# Reading the interface between a minibinder and a ParE-like toxin

Target sequence: MKDWRVFITPAAERALKKLPQEVRQFVLEGFSEKIRANPFLGDQLSGPLAWLRSFHFSSKGKPYRVVYNVESETSRVIIYYAGHRAEFYERLRKHLREWKK

Starting minibinder, 83 residues: MIDYEWIDDEGVEYLKFKIGDTYFFISLSYDEDDKDGNVLASVFYNKNYDTLDEYPEFKVFIIKDKDVSVETLYDLALEVYNQ

Structure prediction before any mutation:
């Protein structure tokens, strides 16, 4: 049985601070528990983002996404972004460009 | 005596501790609508790296606002360190 460990990027943590507390708690606790049990629950993204997966959830009727990568060789899950569904891809691209710098 | 430091990282405040070879950065999240006085304490940590930029691991705790103190937060870090 693989022992998955869950990590977060600084950019994703900063994005979480801008979200409601219950959303932040779900990502850091509830989502992390689910992903540790099965990291492939999220949908694989398309094209140049195919190395990432997106997990979808709702909180108080609003849709959110958690974007993460599964590093199978090291048994790591890395959270790259979390946010509201609106403008998701543009915000994700911005976070990834700034992180790579 | 507990060695600690409040730091600001791009507008997010953390209470920082060092325990052994591990650096801890704790942020608190308050909900204005919370009627039970609960605070979400997010404990981020890196072994051997005094920075948040090295993909920290994390664990979260719910504590009462009335219990928030340097000592209480240090105890959370210590719990993570000893797990």
């Amino acid at each position: 049985m693989k022992d998955w460990r869950v990590f977060i990027t600084p950019a994703a943590e900063r994005a979480l601070k801008k979200l409601p507390q219950e959303v932040r708690q779900f990502v850091l606790e509830g989502f992390s528990e689910k992903i540790r049990a099965n990291p492939f629950l999220g949908d694989q993204l398309s094209g140049p983002l195919a190395w990432l997966r997106s997990f979808h959830f709702s909180s108080k009727g609003k849709p959110y996404r958690v974007v993460y990568n599964v590093e199978s060789e090291t048994s790591r899950v890395i959270i790259y972004y979390a946010g509201h569904r609106a403008e998701f891809y543009e915000r994700l691209r911005k976070h990834l460009r700034e992180w790579k710098k | 005596m507990i060695d600690y430091e409040w730091i600001d990282d791009e507008g997010v405040e953390y209470l920082k501790f060092k325990i052994g070879d591990t650096y801890f950065f704790i942020s608190l999240s308050y909900d204005e609508d919370d009627k039970d006085g609960n605070v979400l304490a997010s404990v981020f940590y890196n072994k051997n790296y005094d920075t948040l930029d090295e993909y920290p691991e994390f664990k979260v705790f719910i504590i009462k606002d009335k219990d928030v103190s340097v000592e209480t937060l240090y105890d959370l870090a210590l719990e993570v360190y000893n797990q």

The target is a Parcubacteria protein containing a ParE-like toxin domain, from a type II toxin-antitoxin system. Its site has a strand region, including Arg5, Phe7, Ile8 and Ile78, and a helical region, where hydrophobic Leu28 accompanies polar Glu13, Arg14, Lys17, Gln21 and Arg24. Structures and outcomes here are computed rather than measured, with each effect reflecting how a predicted interface is rated.

## 1. D53V and E57I

Would D53V with E57I disrupt binding to the target?

Yes, predicted binding is severely disrupted. In the starting binder, loop residue Asp53 grazes target Pro10, while Glu57 on strand 5 forms a salt bridge with target Arg5 and rests against Phe7. The candidate has no reliable pose. Losing the charge pair may matter, but neither change is isolated.

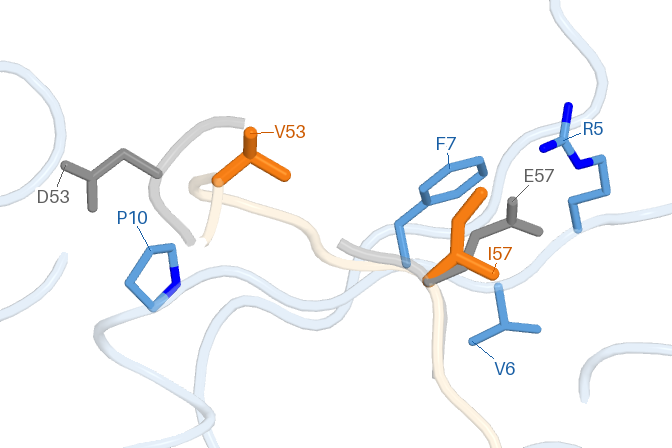
E57I and D53V are overlaid on the earlier pose near target Arg5, Phe7 and Pro10, with old side chains gray, new ones orange and target residues blue. These views use one predicted model apiece and draw its polar contacts as dashes; the text counts only contacts that most of the models share.

## 2. S29W, N38Q, V39R and V60M

What do S29W, N38Q, V39R and V60M do to affinity?

They lower predicted affinity sharply, leaving the binder's placement uncertain. Before the changes, binder Ser29 hydrogen-bonds to target Gln21 and Arg24, binder Asn38 and Val39 skim that glutamine, and binder Val60 meets target Leu28 and Glu29. Every replacement is larger, so crowding is plausible.

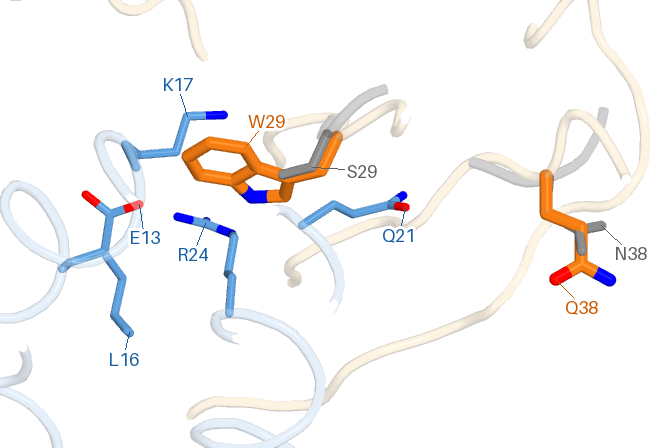
S29W and N38Q are overlaid on the earlier pose near target Lys17, Gln21 and Arg24.

## 3. Y55F

Does Y55F damage binding?

It does; modelled binding suffers. The binder's loop residue Tyr55 lies against target Phe7, Thr9, Ile78 and Trp99. Phenylalanine lacks only the hydroxyl, yet yields no dependable pose, and the contacts do not explain why.

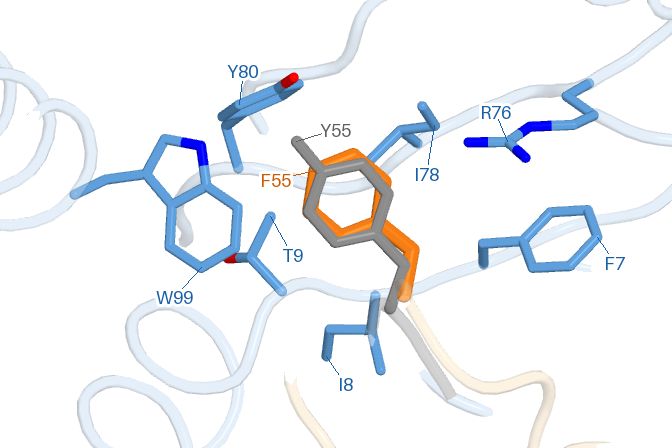
Y55F is shown with target Phe7, Thr9, Ile78 and Trp99.

## 4. Y55P

How does Y55P alter the interaction?

The predicted interaction is enhanced, and this candidate replaces the start as the best design so far. Proline keeps target Thr9 and Ile78 but gives up Phe7 and Trp99, while binder Ser27 loses its hydrogen bond to target Arg24. Since contacts are only lost, the benefit may come from proline restricting the loop just before strand 5.

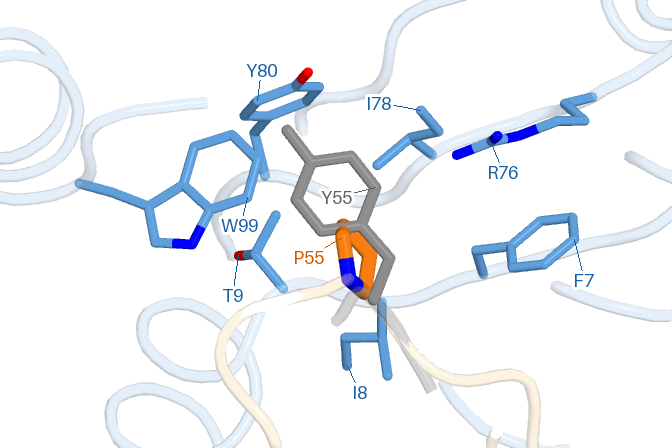
Y55P is shown with target Phe7, Thr9, Ile78 and Trp99.

## 5. S27H and Y30W

How does predicted affinity respond to S27H with Y30W?

It falls steeply. In the best design so far, binder Ser27 brushes target Glu13 and Lys17, and the backbone of binder Tyr30 hydrogen-bonds to target Gln21. The candidate cannot be placed with confidence, perhaps because bulkier side chains fit poorly against this polar surface.

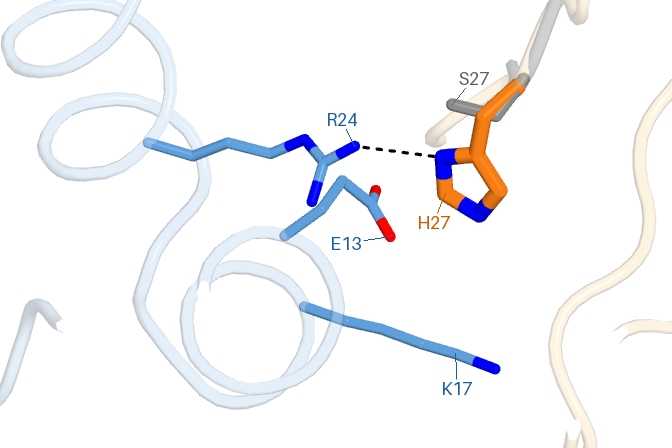
S27H appears beside target Glu13, Lys17 and Arg24.

## 6. E10D, Y30D, E57D and T72E

What is the binding outcome of E10D, Y30D, E57D and T72E?

Computed binding is greatly impaired, with no trustworthy pose. Binder Glu10 and Glu57 form salt bridges with target Arg14 and Arg5, respectively; aspartate keeps the charge but may lack the reach. Blame cannot be assigned, since the candidate also replaces binder Tyr30, which bonds to target Gln21, and binder Thr72, a helix residue without lasting target contact.

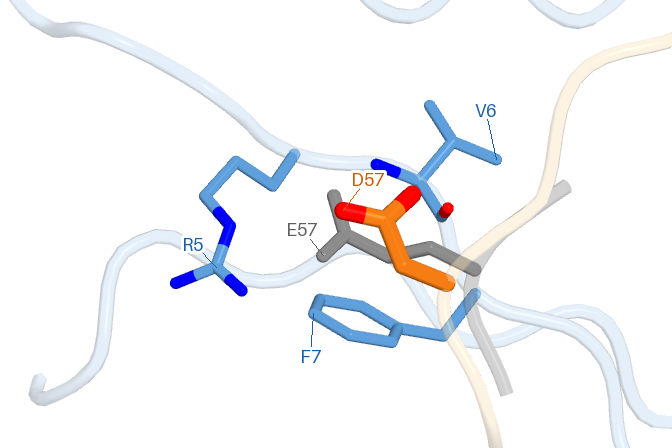
E57D appears beside target Arg5, Val6 and Phe7.

## 7. P56L and F58I

Would P56L with F58I disrupt binding?

No, the pair enhances predicted binding and joins Y55P in the best design so far. On strand 5, binder Leu56 retains the backbone-to-backbone hydrogen bond with target Ile8, while its packing shifts from Ile8 to Pro10. Binder Ile58 keeps only target Leu28 from phenylalanine's broad footprint, which includes Val6, Phe7, Ile8, Ser32 and Ile79.

Nearby, binder Pro55 trades target Thr9 for Phe7, and binder Val60 leaves target Glu29. Removing a proline and adding a beta-branched residue may suit the strand, though their contributions cannot be separated.

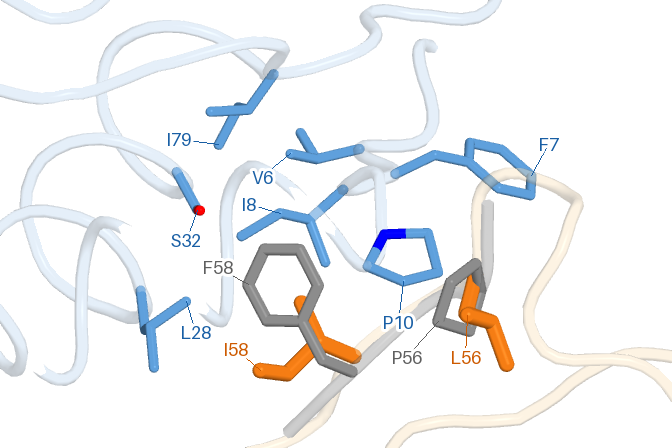
F58I and P56L are shown with target Phe7, Ile8, Pro10 and Leu28.

## 8. F17L and D31N

What do F17L and D31N do to affinity?

They lower expected affinity. Binder Asp31 rests against target Gln21, whereas asparagine only skims Gln21 and Gln25. Binder Leu28 and Ser29 lose hydrogen bonds to target Lys17 and Gln21, and binder Val12 leaves target Arg14. Binder position 17 has no persistent target contact either way, so any effect there is probably indirect.

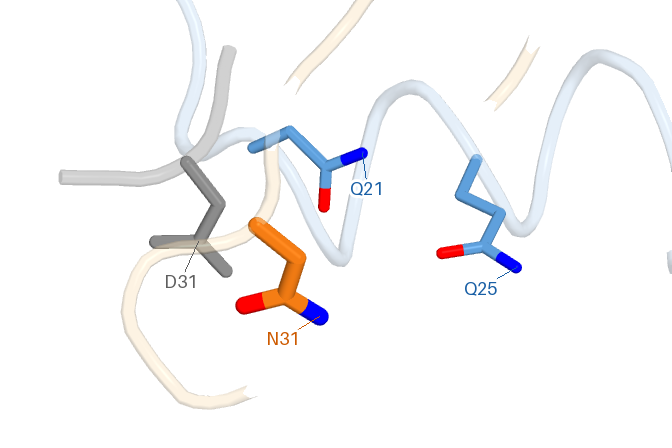
D31N appears beside target Gln21 and Gln25.

## 9. E10D

Does E10D alone damage binding?

It does; predicted binding suffers badly, and the pose becomes uncertain. The binder's loop residue Glu10 both lies along target Arg14 and forms a salt bridge with it. Aspartate is one methylene shorter, which suggests that negative charge is insufficient without the reach.

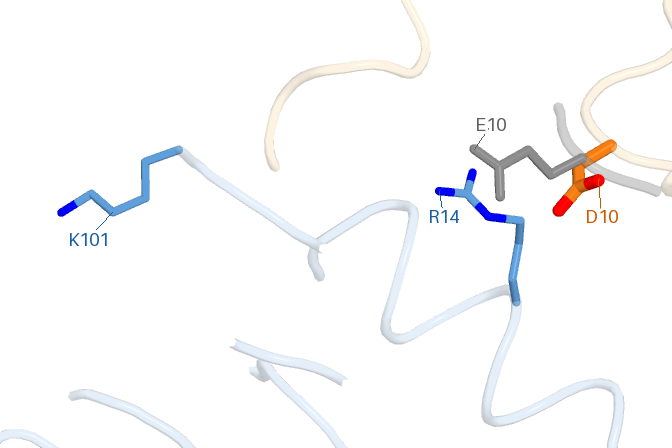
E10D is shown with target Arg14 and Lys101.

## 10. Y14F and N48D

How do Y14F and N48D alter the interaction?

The modelled interaction is greatly diminished, with no reliable placement. Binder Tyr14 on strand 2 only grazes target Glu13, and binder Asn48 sits in a loop without sustained target contact. The changes remove a hydroxyl and add a negative charge, but such sparse contacts leave the drop unexplained.

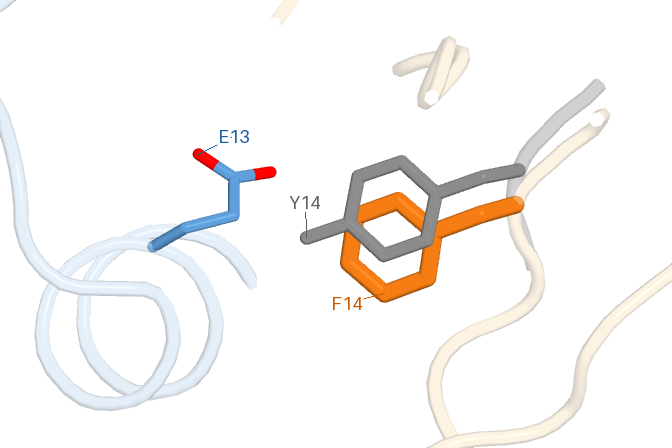
Y14F appears beside target Glu13.

## 11. L28V, S42D, F44I and E57N

How does predicted affinity respond to L28V, S42D, F44I and E57N?

It falls sharply, and no convincing pose emerges. Beforehand, the backbone of binder Leu28 hydrogen-bonds to target Lys17, binder Ser42 bonds to target Arg24, and binder Phe44 covers target Ile8 and Glu13. Losing that aromatic ring could contribute, as could losing the charge that pairs binder Glu57 with target Arg5.

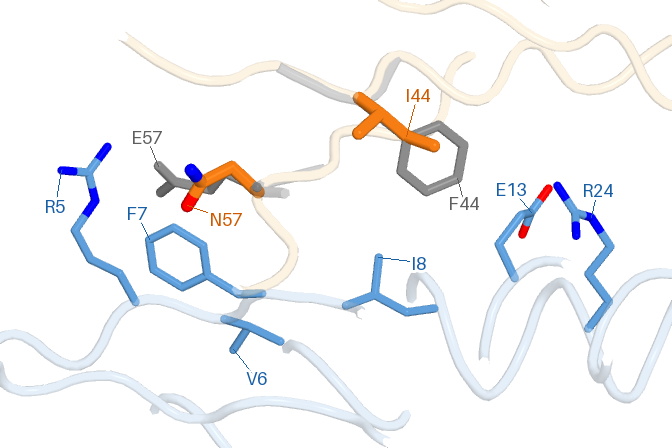
F44I and E57N are overlaid on the earlier pose near target Arg5, Phe7, Ile8 and Glu13.

## 12. Y30E, S42A, D50P and E54L

What is the binding outcome of Y30E, S42A, D50P and E54L?

Predicted binding is greatly improved, and all four changes enter the best design so far. On strand 4, binder Ala42 gives up serine's hydrogen bond to target Arg24 and lightly touches that arginine and target Leu28. In the binder's loops, position 30 still grazes target Gln21, position 50 still lacks steady contact, and Leu54 brushes target Ile8 as well as Pro10.

Elsewhere, binder Asp9 gains contact with target Arg14, and binder Val60 regains target Glu29. A stiffer, less acidic loop may help the binder settle, but no single change can take the credit.

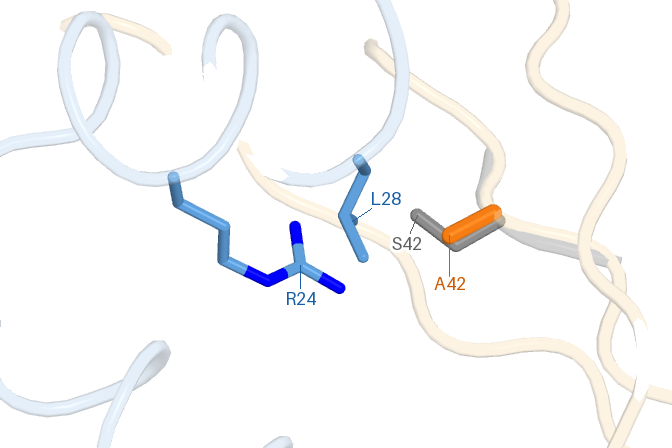
S42A is shown with target Arg24 and Leu28.

## 13. E10K, F44Y, E57Y and V60I

Would E10K, F44Y, E57Y and V60I disrupt binding?

Yes, computed binding is severely disrupted, leaving no dependable pose. The binder loses the acids that pair with target Arg14 and Arg5, and its new lysine may repel Arg14. It also adds a hydroxyl to Phe44, which meets target Ile8, Glu13 and Leu28, and enlarges its Val60 beside target Leu28 and Glu29. Any of these could contribute.

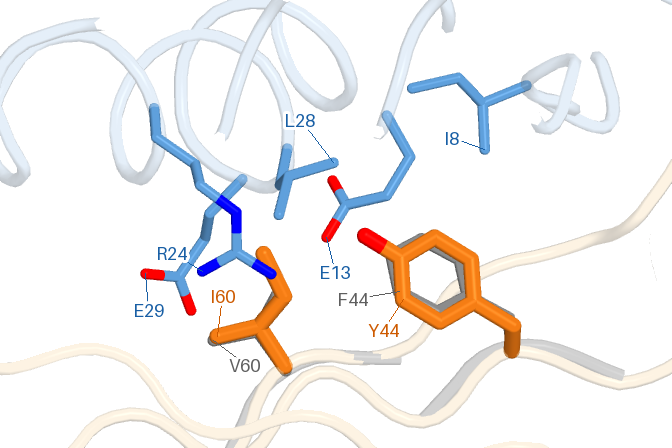
F44Y and V60I are overlaid on the earlier pose near target Ile8, Glu13, Leu28 and Glu29.

## 14. E10A, L40Q, P55E and E57A

What do E10A, L40Q, P55E and E57A do to affinity?

They lower predicted affinity steeply and make the placement doubtful. Alanines cannot form the salt bridges with target Arg14 and Arg5. Polar side chains also replace binder Leu40, against target Gln25, and binder Pro55, against target Phe7 and Ile78. Both charge pairing and nonpolar packing probably suffer.

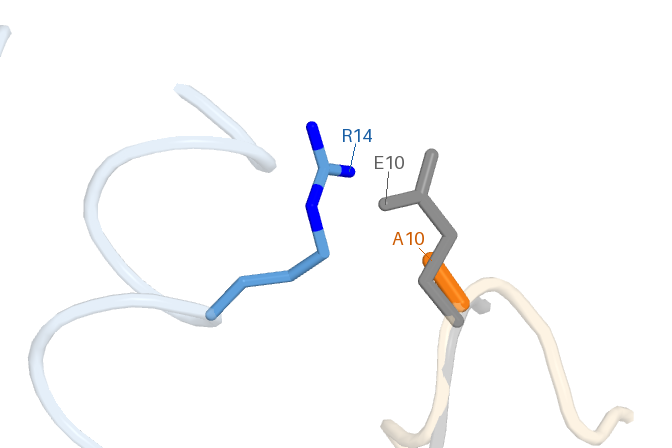
E10A is overlaid on the earlier pose near target Arg14.

## 15. E30V

Does E30V damage binding?

It doesn't; predicted binding is about the same, and the best design so far keeps Glu30. Both glutamate and valine merely skim target Gln21, suggesting that this binder loop position does not need a charge.

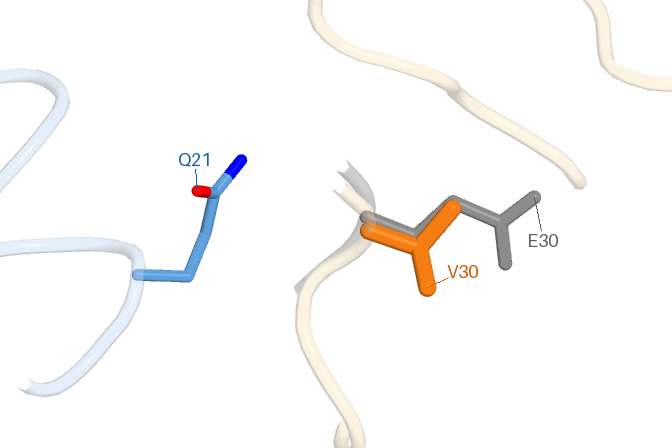
E30V appears beside target Gln21.

## 16. E10A

How does E10A alone alter the interaction?

The predicted interaction is greatly diminished. Binder Glu10 offers target Arg14 both packing and a salt bridge, whereas alanine hardly reaches it. As with aspartate, the likely problem is the loss of a side chain that is both long and acidic.

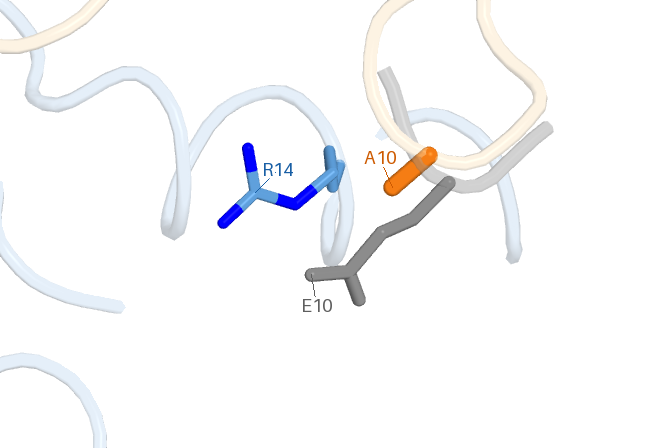
E10A is shown with target Arg14.

## 17. V12M

How does predicted affinity respond to V12M?

It falls sharply. Binder Val12 on strand 2 sits against target Arg14 and Lys17, but methionine keeps only Lys17. Binder Asp9 also loses target Arg14, and binder Leu56 loses target Pro10. The longer, flexible side chain may unsettle the fit along this target helix.

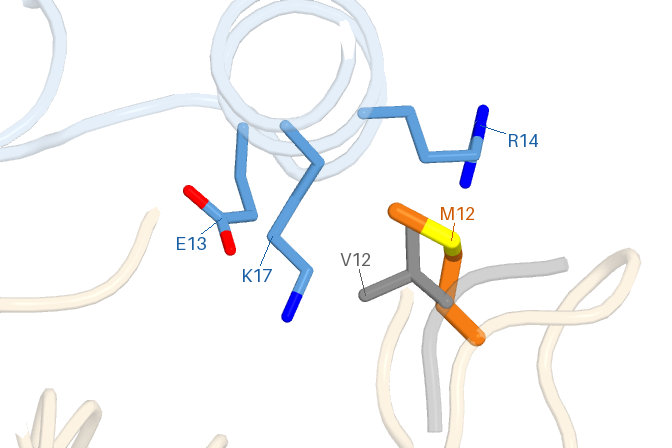
V12M appears beside target Glu13, Arg14 and Lys17.

## 18. E10W and L28W

What is the binding outcome of E10W with L28W?

Modelled binding is impaired. Binder Trp10 still lies against target Arg14 but forms no salt bridge, while binder Trp28 preserves the backbone hydrogen bond to target Lys17. Binder Val60 loses target Glu29, and binder Asp31 no longer sits near the like charge of target Glu22. Tryptophan's packing may partly replace glutamate's role, although the paired change leaves that uncertain.

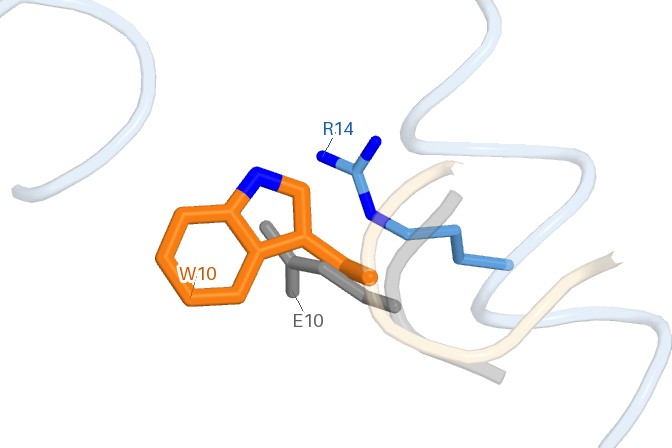
E10W is shown with target Arg14.

## The resulting design

Candidate 12 is the best overall and is predicted to bind far better than the start. It carries Y30E, S42A, D50P, E54L, Y55P, P56L and F58I.

Final sequence: MIDYEWIDDEGVEYLKFKIGDTYFFISLSEDEDDKDGNVLAAVFYNKNYPTLDLPLEIKVFIIKDKDVSVETLYDLALEVYNQ

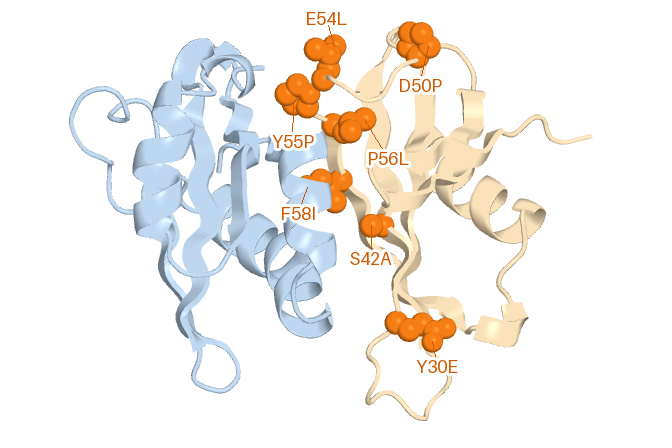
The whole final complex shows the target in pale blue and the binder in pale orange, with side chains that differ from the start as orange spheres.

## What this target wants from a binder

Around target Arg14, the predictions favor a long acidic side chain, glutamate, at binder position 10 and compact valine at position 12. Single changes support both preferences. Binder Asp9 also pairs with this arginine, while binder Ser27, Leu28 and Ser29 supply hydrogen bonds to target Lys17, Gln21 and Arg24.

Along the target's strand region, the predictions favor binder Pro55 against target Phe7 and Ile78, and a backbone hydrogen bond from binder Leu56 to target Ile8. The binder's hydrophobic Phe44, Ile58 and Val60 gather around target Leu28. Keeping binder Glu57 opposite target Arg5 also looks favorable, though it is never changed alone. Likewise, P56L and F58I are supported only as a pair, and Y30E, S42A, D50P and E54L only as a set, within which valine serves about as well at position 30.

The predictions argue against shortening or neutralizing binder Glu10, placing methionine at position 12 or phenylalanine at position 55 and, less certainly, adding bulk across positions 27 to 29.